The target is Immunity protein 74.

Target sequence: MKITGTRSTITFDLENGFLLKAQGELLINKKFVVYKDSMTHWEPPHENLPITPREIDNIINMAKKMESDQTIQLDFI

Starting minibinder sequence: SPEDVSPEEQREVKIQLGRALRLFALLLEYVLEAIERGDREELRLIKRVFEEMSRKTREVSRFSRDPALVRAVRRVELYTRALLDKYAQ

Modelled complex:
């Protein structure tokens, strides 16, 4: 999985054609917060496919495993 | 004013206030941790983020038809502000 972002957005690229763009905030000390209630739609062309709670949890878990290799700490709220 | 906001806009206002509540709660956790460490520099950085977030939240609150949610957000905000005013000197 690849993670990219701006000061207010984050994109989780599953590297299988599915991307999830979420809303967030860049805070202090290289901390970025992600609003879980914005993890609602796949990016085109998959925007009409549902995202299940299990898929959201899998993305969060993968992102947390990657945190040790990154300079940005993620909090999901 | 709340009367000038459509039902769809009210739903968005509620989402934004719910996010603000959760974000203030997270900032409060950071404040408490920084107090325990005695990290005044971190507290000053948190205070800057807090002030911007407080201003944005105040603007959104003006449009809410959910006074209970506004009060909950304000309660966490005020508690966080009191700690920052005391310890981020």
């Amino acid at each position: 999985m690849k993670i990219t972002g701006t000061r207010s957005t984050i994109t989780f690229d599953l590297e299988n054609g599915f991307l999830l763009k979420a809303q967030g905030e860049l805070l202090i000390n290289k901390k970025f917060v992600v609003y879980k209630d914005s993890m609602t739609h796949w990016e085109p062309p998959h925007e009409n496919l549902p995202i299940t709670p299990r898929e959201i949890d899998n993305i969060i878990n993968m992102a947390k495993k990657m945190e040790s290799d990154q300079t940005i700490q993620l909090d999901f709220i | 004013s709340p009367e000038d906001v459509s039902p769809e806009e009210q739903r968005e206002v509620k989402i934004q206030l719910g996010r603000a509540l959760r974000l203030f709660a997270l900032l409060l956790e950071y404040v408490l941790e920084a107090i325990e460490r005695g990290d005044r520099e971190e507290l000053r950085l948190i205070k800057r983020v807090f002030e911007e977030m407080s201003r944005k939240t105040r603007e959104v609150s003006r449009f809410s038809r959910d006074p209970a949610l506004v009060r909950a957000v304000r309660r966490v905000e005020l508690y966080t502000r009191a700690l920052l005013d005391k310890y981020a000197q």

All structures and effects on binding are computational judgments of a predicted interface, not measurements.

The first step mutates the starting binder with R19Q and E42M. Of parent and variant, the parent is predicted to bind far better. Binder Arg19, on helix 1, lies against target Tyr35 and forms a salt bridge with target Asp37, which neutral glutamine cannot reproduce. Binder Glu42, on helix 2, only grazes the target. The variant has no reliable pose, leaving its contacts unknown.

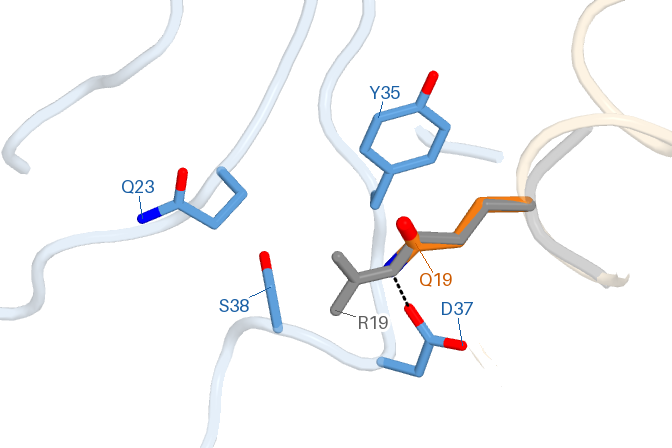
R19Q near target Tyr35 and Asp37, with the old side chain gray, the new one orange and target residues blue. Throughout, dashed lines are the polar contacts of just the one model drawn; the discussion ignores those that don't recur across predictions.

Following E42F and L45F, the binder is expected to bind more weakly. On helix 2, Phe45 rests on target Ile28 as leucine did, while Phe42 merely brushes target Ile28 and Lys31. The rings apparently add bulk without useful packing.

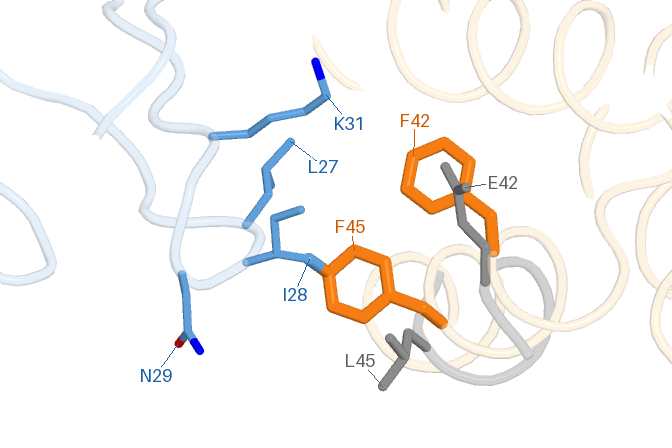
E42F and L45F near target Ile28, Asn29 and Lys31.

The R19M and L23F variant loses much of its predicted affinity. Methionine lacks the charge that pairs with target Asp37, and phenylalanine replaces a helix 1 leucine seated on target Val33 and Ile77. No dependable pose emerges, and the two effects cannot be separated.

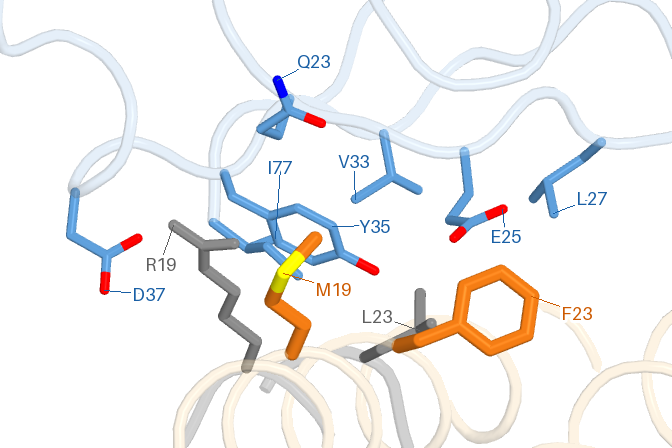
R19M and L23F near target Val33, Tyr35, Asp37 and Ile77.

With R19E and Y30H, modelled binding falls far below the parent's. Glutamate would place a negative charge beside target Asp37. Histidine shortens a helix 1 tyrosine that leans on target Lys31 and hydrogen-bonds to target Asp75. Either could contribute, but the variant's placement is uncertain.

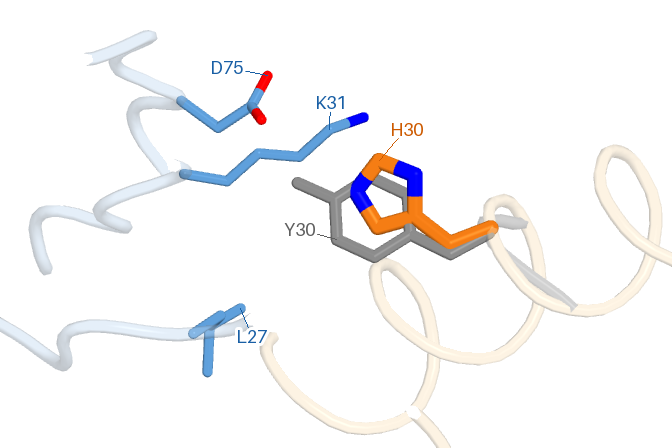
Y30H overlaid on the parent's pose, near target Lys31 and Asp75.

Between the parent and the M53K and L83V variant, the better predicted binder is the variant. Binder Met53, on helix 2, has no stable target contact, whereas Lys53 forms a salt bridge with target Glu25. Position 83, on helix 3, has no stable contact with either side chain. The new charge pair is a plausible cause, though not isolated, and both mutations pass into the new parent.

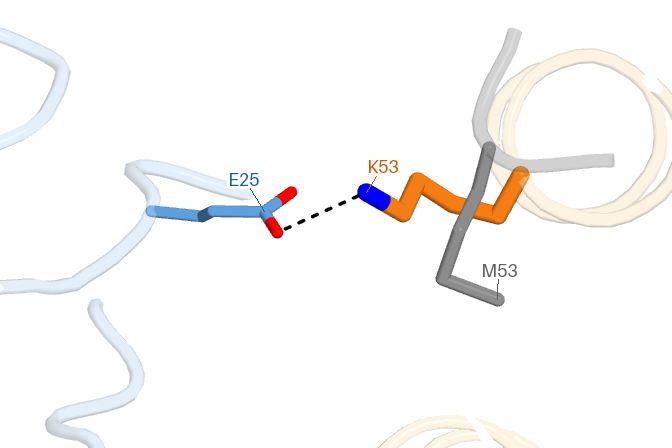
M53K near target Glu25.

After L23F and K53M, computed binding is weaker. Binder Phe23 presses on target Glu25 and Leu27, which leucine only skims in this parent, and binder Met53 touches Glu25 without pairing with its charge. The added packing seems not to repay the lost salt bridge.

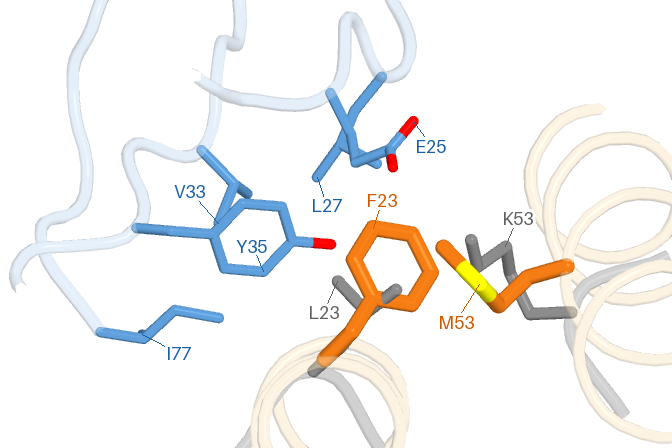
L23F and K53M near target Glu25 and Leu27.

The next step, R19H with Y30K, sharply lowers predicted affinity. Binder His19 stays on target Tyr35 but offers target Asp37 a hydrogen bond in place of a salt bridge. Binder Lys30 pairs with target Asp75, yet sits close to target Lys31, where repulsion may offset that gain.

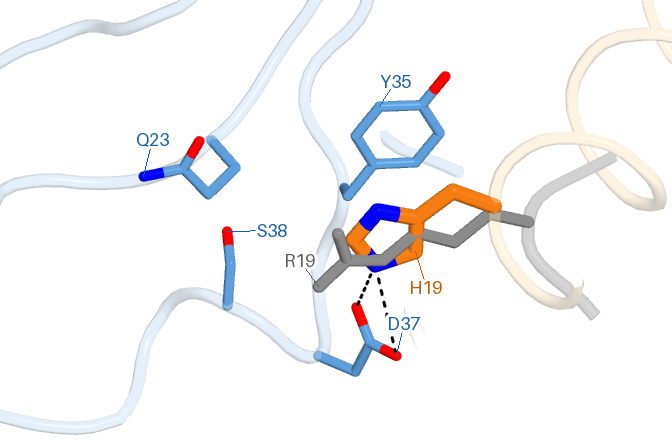
R19H near target Tyr35 and Asp37.

The Y30F and K53L variant is predicted to underperform the parent by a wide margin. Binder Phe30 contacts target Leu27, Ile28 and Lys31 but has no hydroxyl for target Asp75, and binder Leu53 lets go of target Glu25. Nonpolar contacts grow elsewhere, so the loss suggests that one or both polar links matter more.

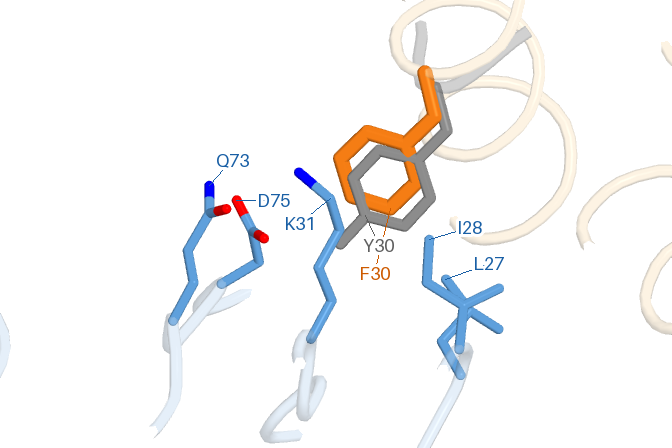
Y30F near target Leu27, Lys31 and Asp75.

Set against the R22W and E42Q variant, the parent is the better modelled binder. On helix 1, Trp22 keeps arginine's contact with target Ile77 but drops its salt bridge to target Asp37. Binder Gln42 retains this parent's hydrogen bond to target Asn29 while losing its packing against target Ile28. That loss, or tryptophan's bulk, may be responsible.

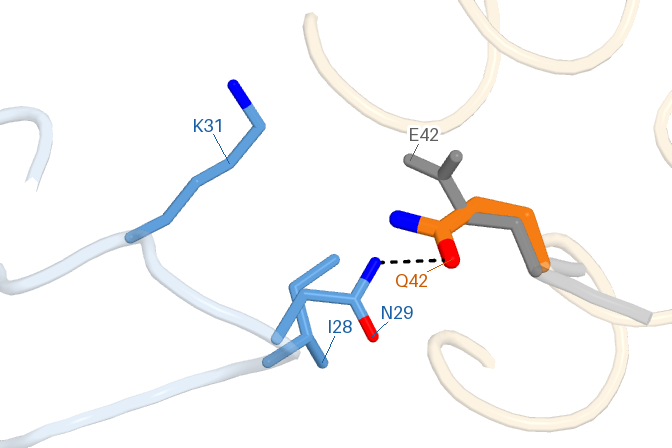
E42Q near target Ile28 and Asn29.

Following E42S and L45R, binding is predicted to weaken. Binder Ser42 also hydrogen-bonds to target Asn29 without resting on target Ile28, and binder Arg45 is as peripheral as the leucine it replaces. The Ile28 contact may matter, although neither step isolates it.

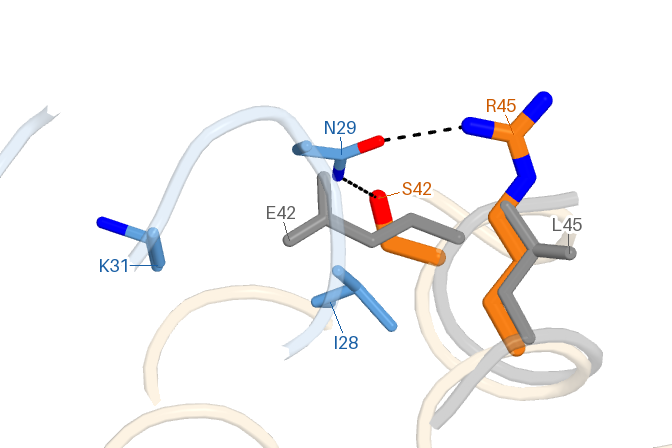
E42S and L45R near target Ile28 and Asn29.

The R19Y and L27H variant suffers a large drop in computed affinity. Binder Tyr19 lies against target Gln23 and Tyr35 but leaves target Asp37 without this partner. Binder His27 sits more closely on target Leu27 than leucine did, apparently without making up for the missing charge pair.

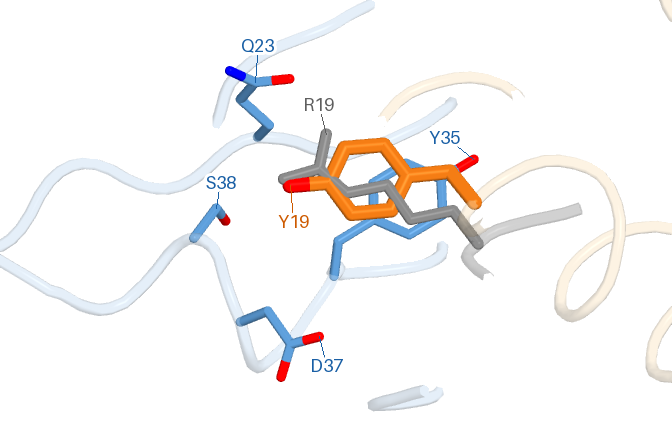
R19Y near target Gln23, Tyr35 and Asp37.

With R22K and V49L, the variant outperforms the parent in predicted binding. On helix 2, Val49 scarcely reaches target Leu27 and Ile28, whereas the longer Leu49 nestles against both. Binder Lys22 stays on target Ile77 but gives up the salt bridge to target Asp37. Binder Leu26 and Tyr30 gain packing on target Ile77 and Asp75, respectively. A closer fit may explain the gain, and both mutations are carried forward.

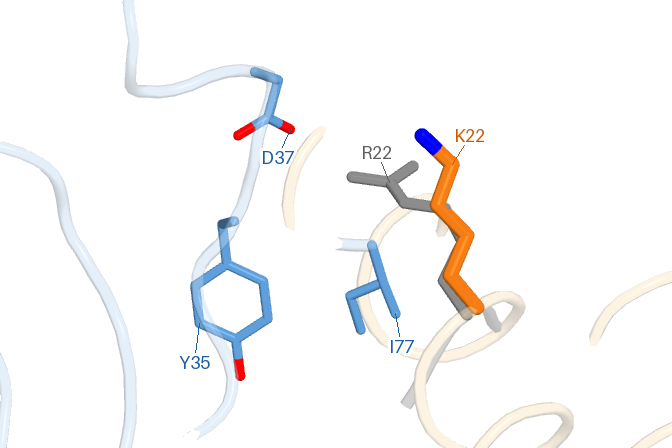
R22K near target Asp37 and Ile77.

Of the new parent and its L23A and K53E variant, the parent is expected to bind far better. Alanine removes most of a side chain now resting on target Leu27 and Ile77, and glutamate would face target Glu25 with a like charge. Both explanations are inferences, since the variant cannot be placed reliably.

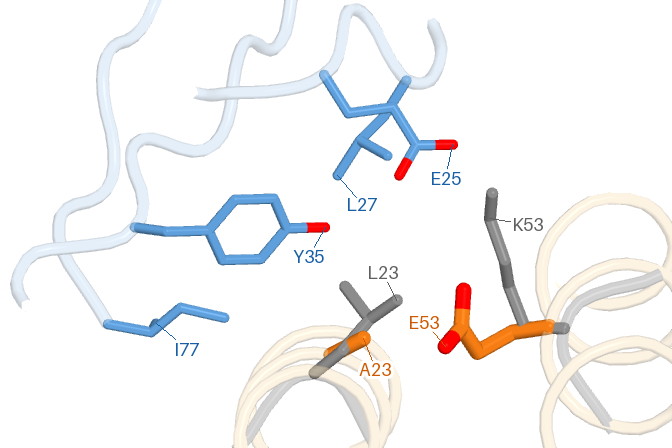
L23A and K53E overlaid on the parent's pose, near target Glu25, Leu27 and Ile77.

After L23S and L45N, modelled binding is much weaker. Binder Ser23 hydrogen-bonds to target Tyr35 but no longer covers target Leu27 and Ile77, and binder Asn45 makes no lasting contact. Binder Leu49 also slips off target Leu27, suggesting that the nonpolar center fits less well.

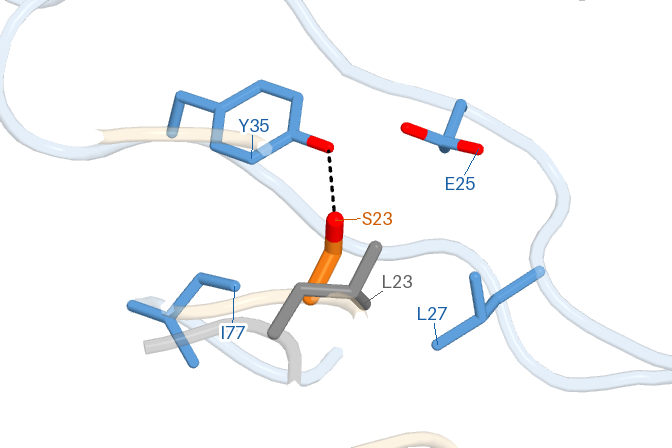
L23S near target Leu27, Tyr35 and Ile77.

The R19L and L23A variant loses predicted affinity heavily. In this parent, binder Arg19 hydrogen-bonds to target Gln23 as well as engaging target Tyr35 and Asp37. Leucine can supply neither polar link, and alanine probably leaves a gap nearby. No trustworthy pose is available to confirm this.

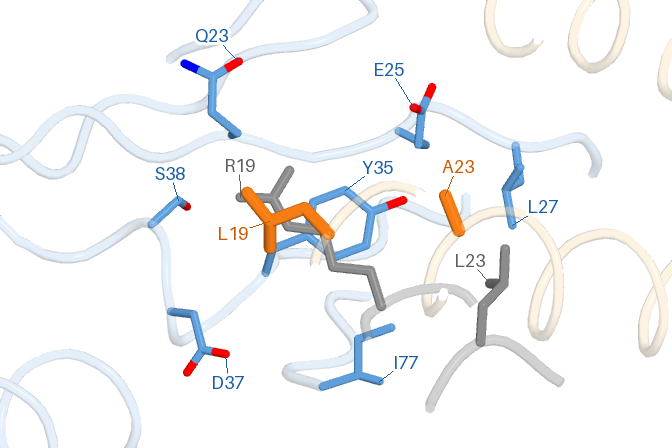
R19L and L23A near target Gln23, Leu27, Tyr35 and Asp37.

With R19Q and L26R, computed binding trails far behind the parent's. Binder Gln19 keeps target Tyr35, loses target Gln23 and only hydrogen-bonds to target Asp37. On helix 1, Arg26 pairs with target Asp75 but gives up leucine's contact with target Val33. Binder Lys22 now bridges to target Asp37, which seemingly does not compensate.

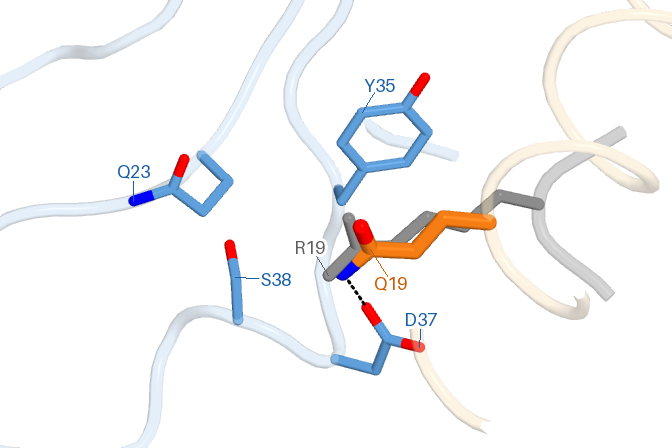
R19Q near target Gln23, Tyr35 and Asp37.

Between the parent and the K22R and Y79R variant, neither is clearly the better predicted binder, so the parent stays. Binder Arg22 regains the salt bridge to target Asp37, while position 79, on helix 3, has no stable target contact before or after. A second bridge to Asp37 thus appears to add little.

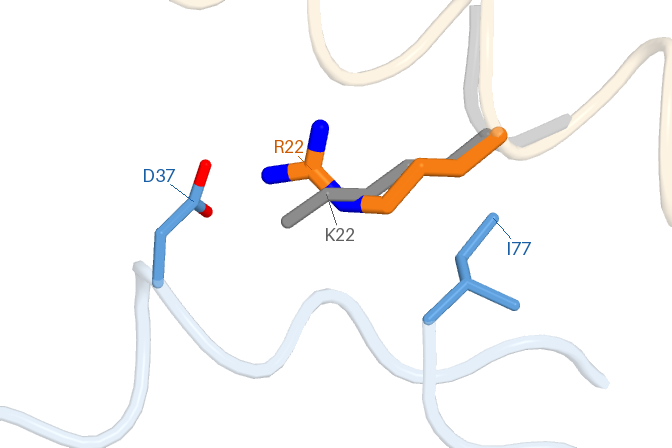
K22R near target Asp37 and Ile77.

Following L26V and L49R, the binder is expected to bind more weakly. The shorter binder Val26 keeps target Ile77 but loses target Val33 and Asp75. Binder Arg49 stays on target Leu27, pairs with target Glu25 and hydrogen-bonds to the backbone of target Leu26, but leaves target Ile28. The lost packing may outweigh these polar gains.

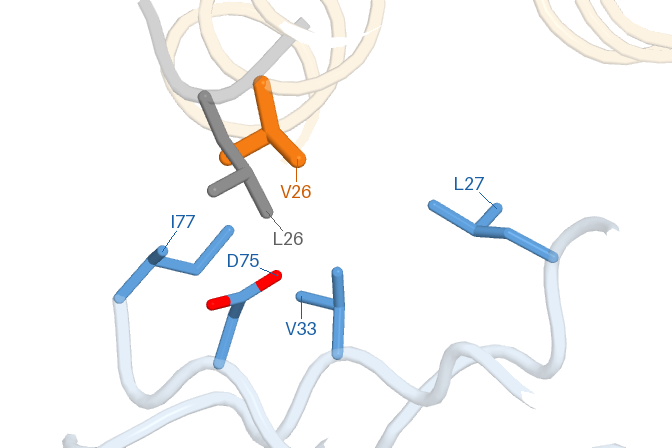
L26V near target Val33, Asp75 and Ile77.

The best design carries R22K, V49L, M53K and L83V. It has a confidently modelled interface and is predicted to bind far better than the start.

Final sequence: SPEDVSPEEQREVKIQLGRALKLFALLLEYVLEAIERGDREELRLIKRLFEEKSRKTREVSRFSRDPALVRAVRRVELYTRAVLDKYAQ

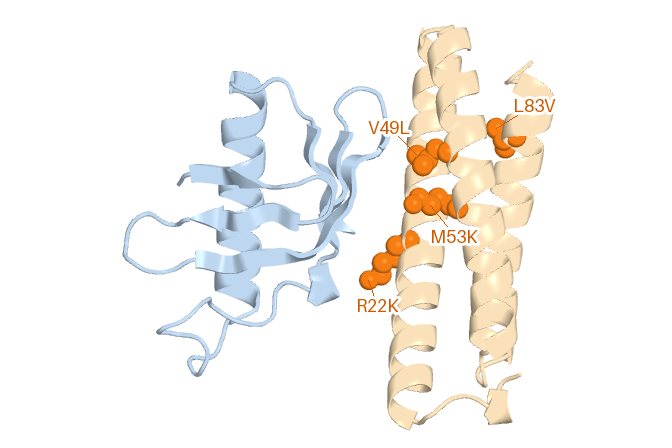
The final complex, with the target pale blue, the binder pale orange and side chains that differ from the start as orange spheres.

The predictions favor a binder that covers target Leu27, Ile28, Val33 and Ile77 with leucines at positions 23, 26 and 49, and gives the surrounding acids specific partners. Binder Arg19 pairs with target Asp37 while lying on target Tyr35, binder Lys53 pairs with target Glu25, and binder Tyr30 hydrogen-bonds to target Asp75. Binder position 22 appears to accept lysine or arginine against target Ile77.

Because mutations come in pairs, individual roles remain inferences, but every variant lacking Arg19 is predicted to bind far worse. The predictions also disfavor acidic residues facing the target's acids, small or aromatic residues at binder position 23, replacement of binder Tyr30 or Glu42, and trading leucine packing for extra salt bridges.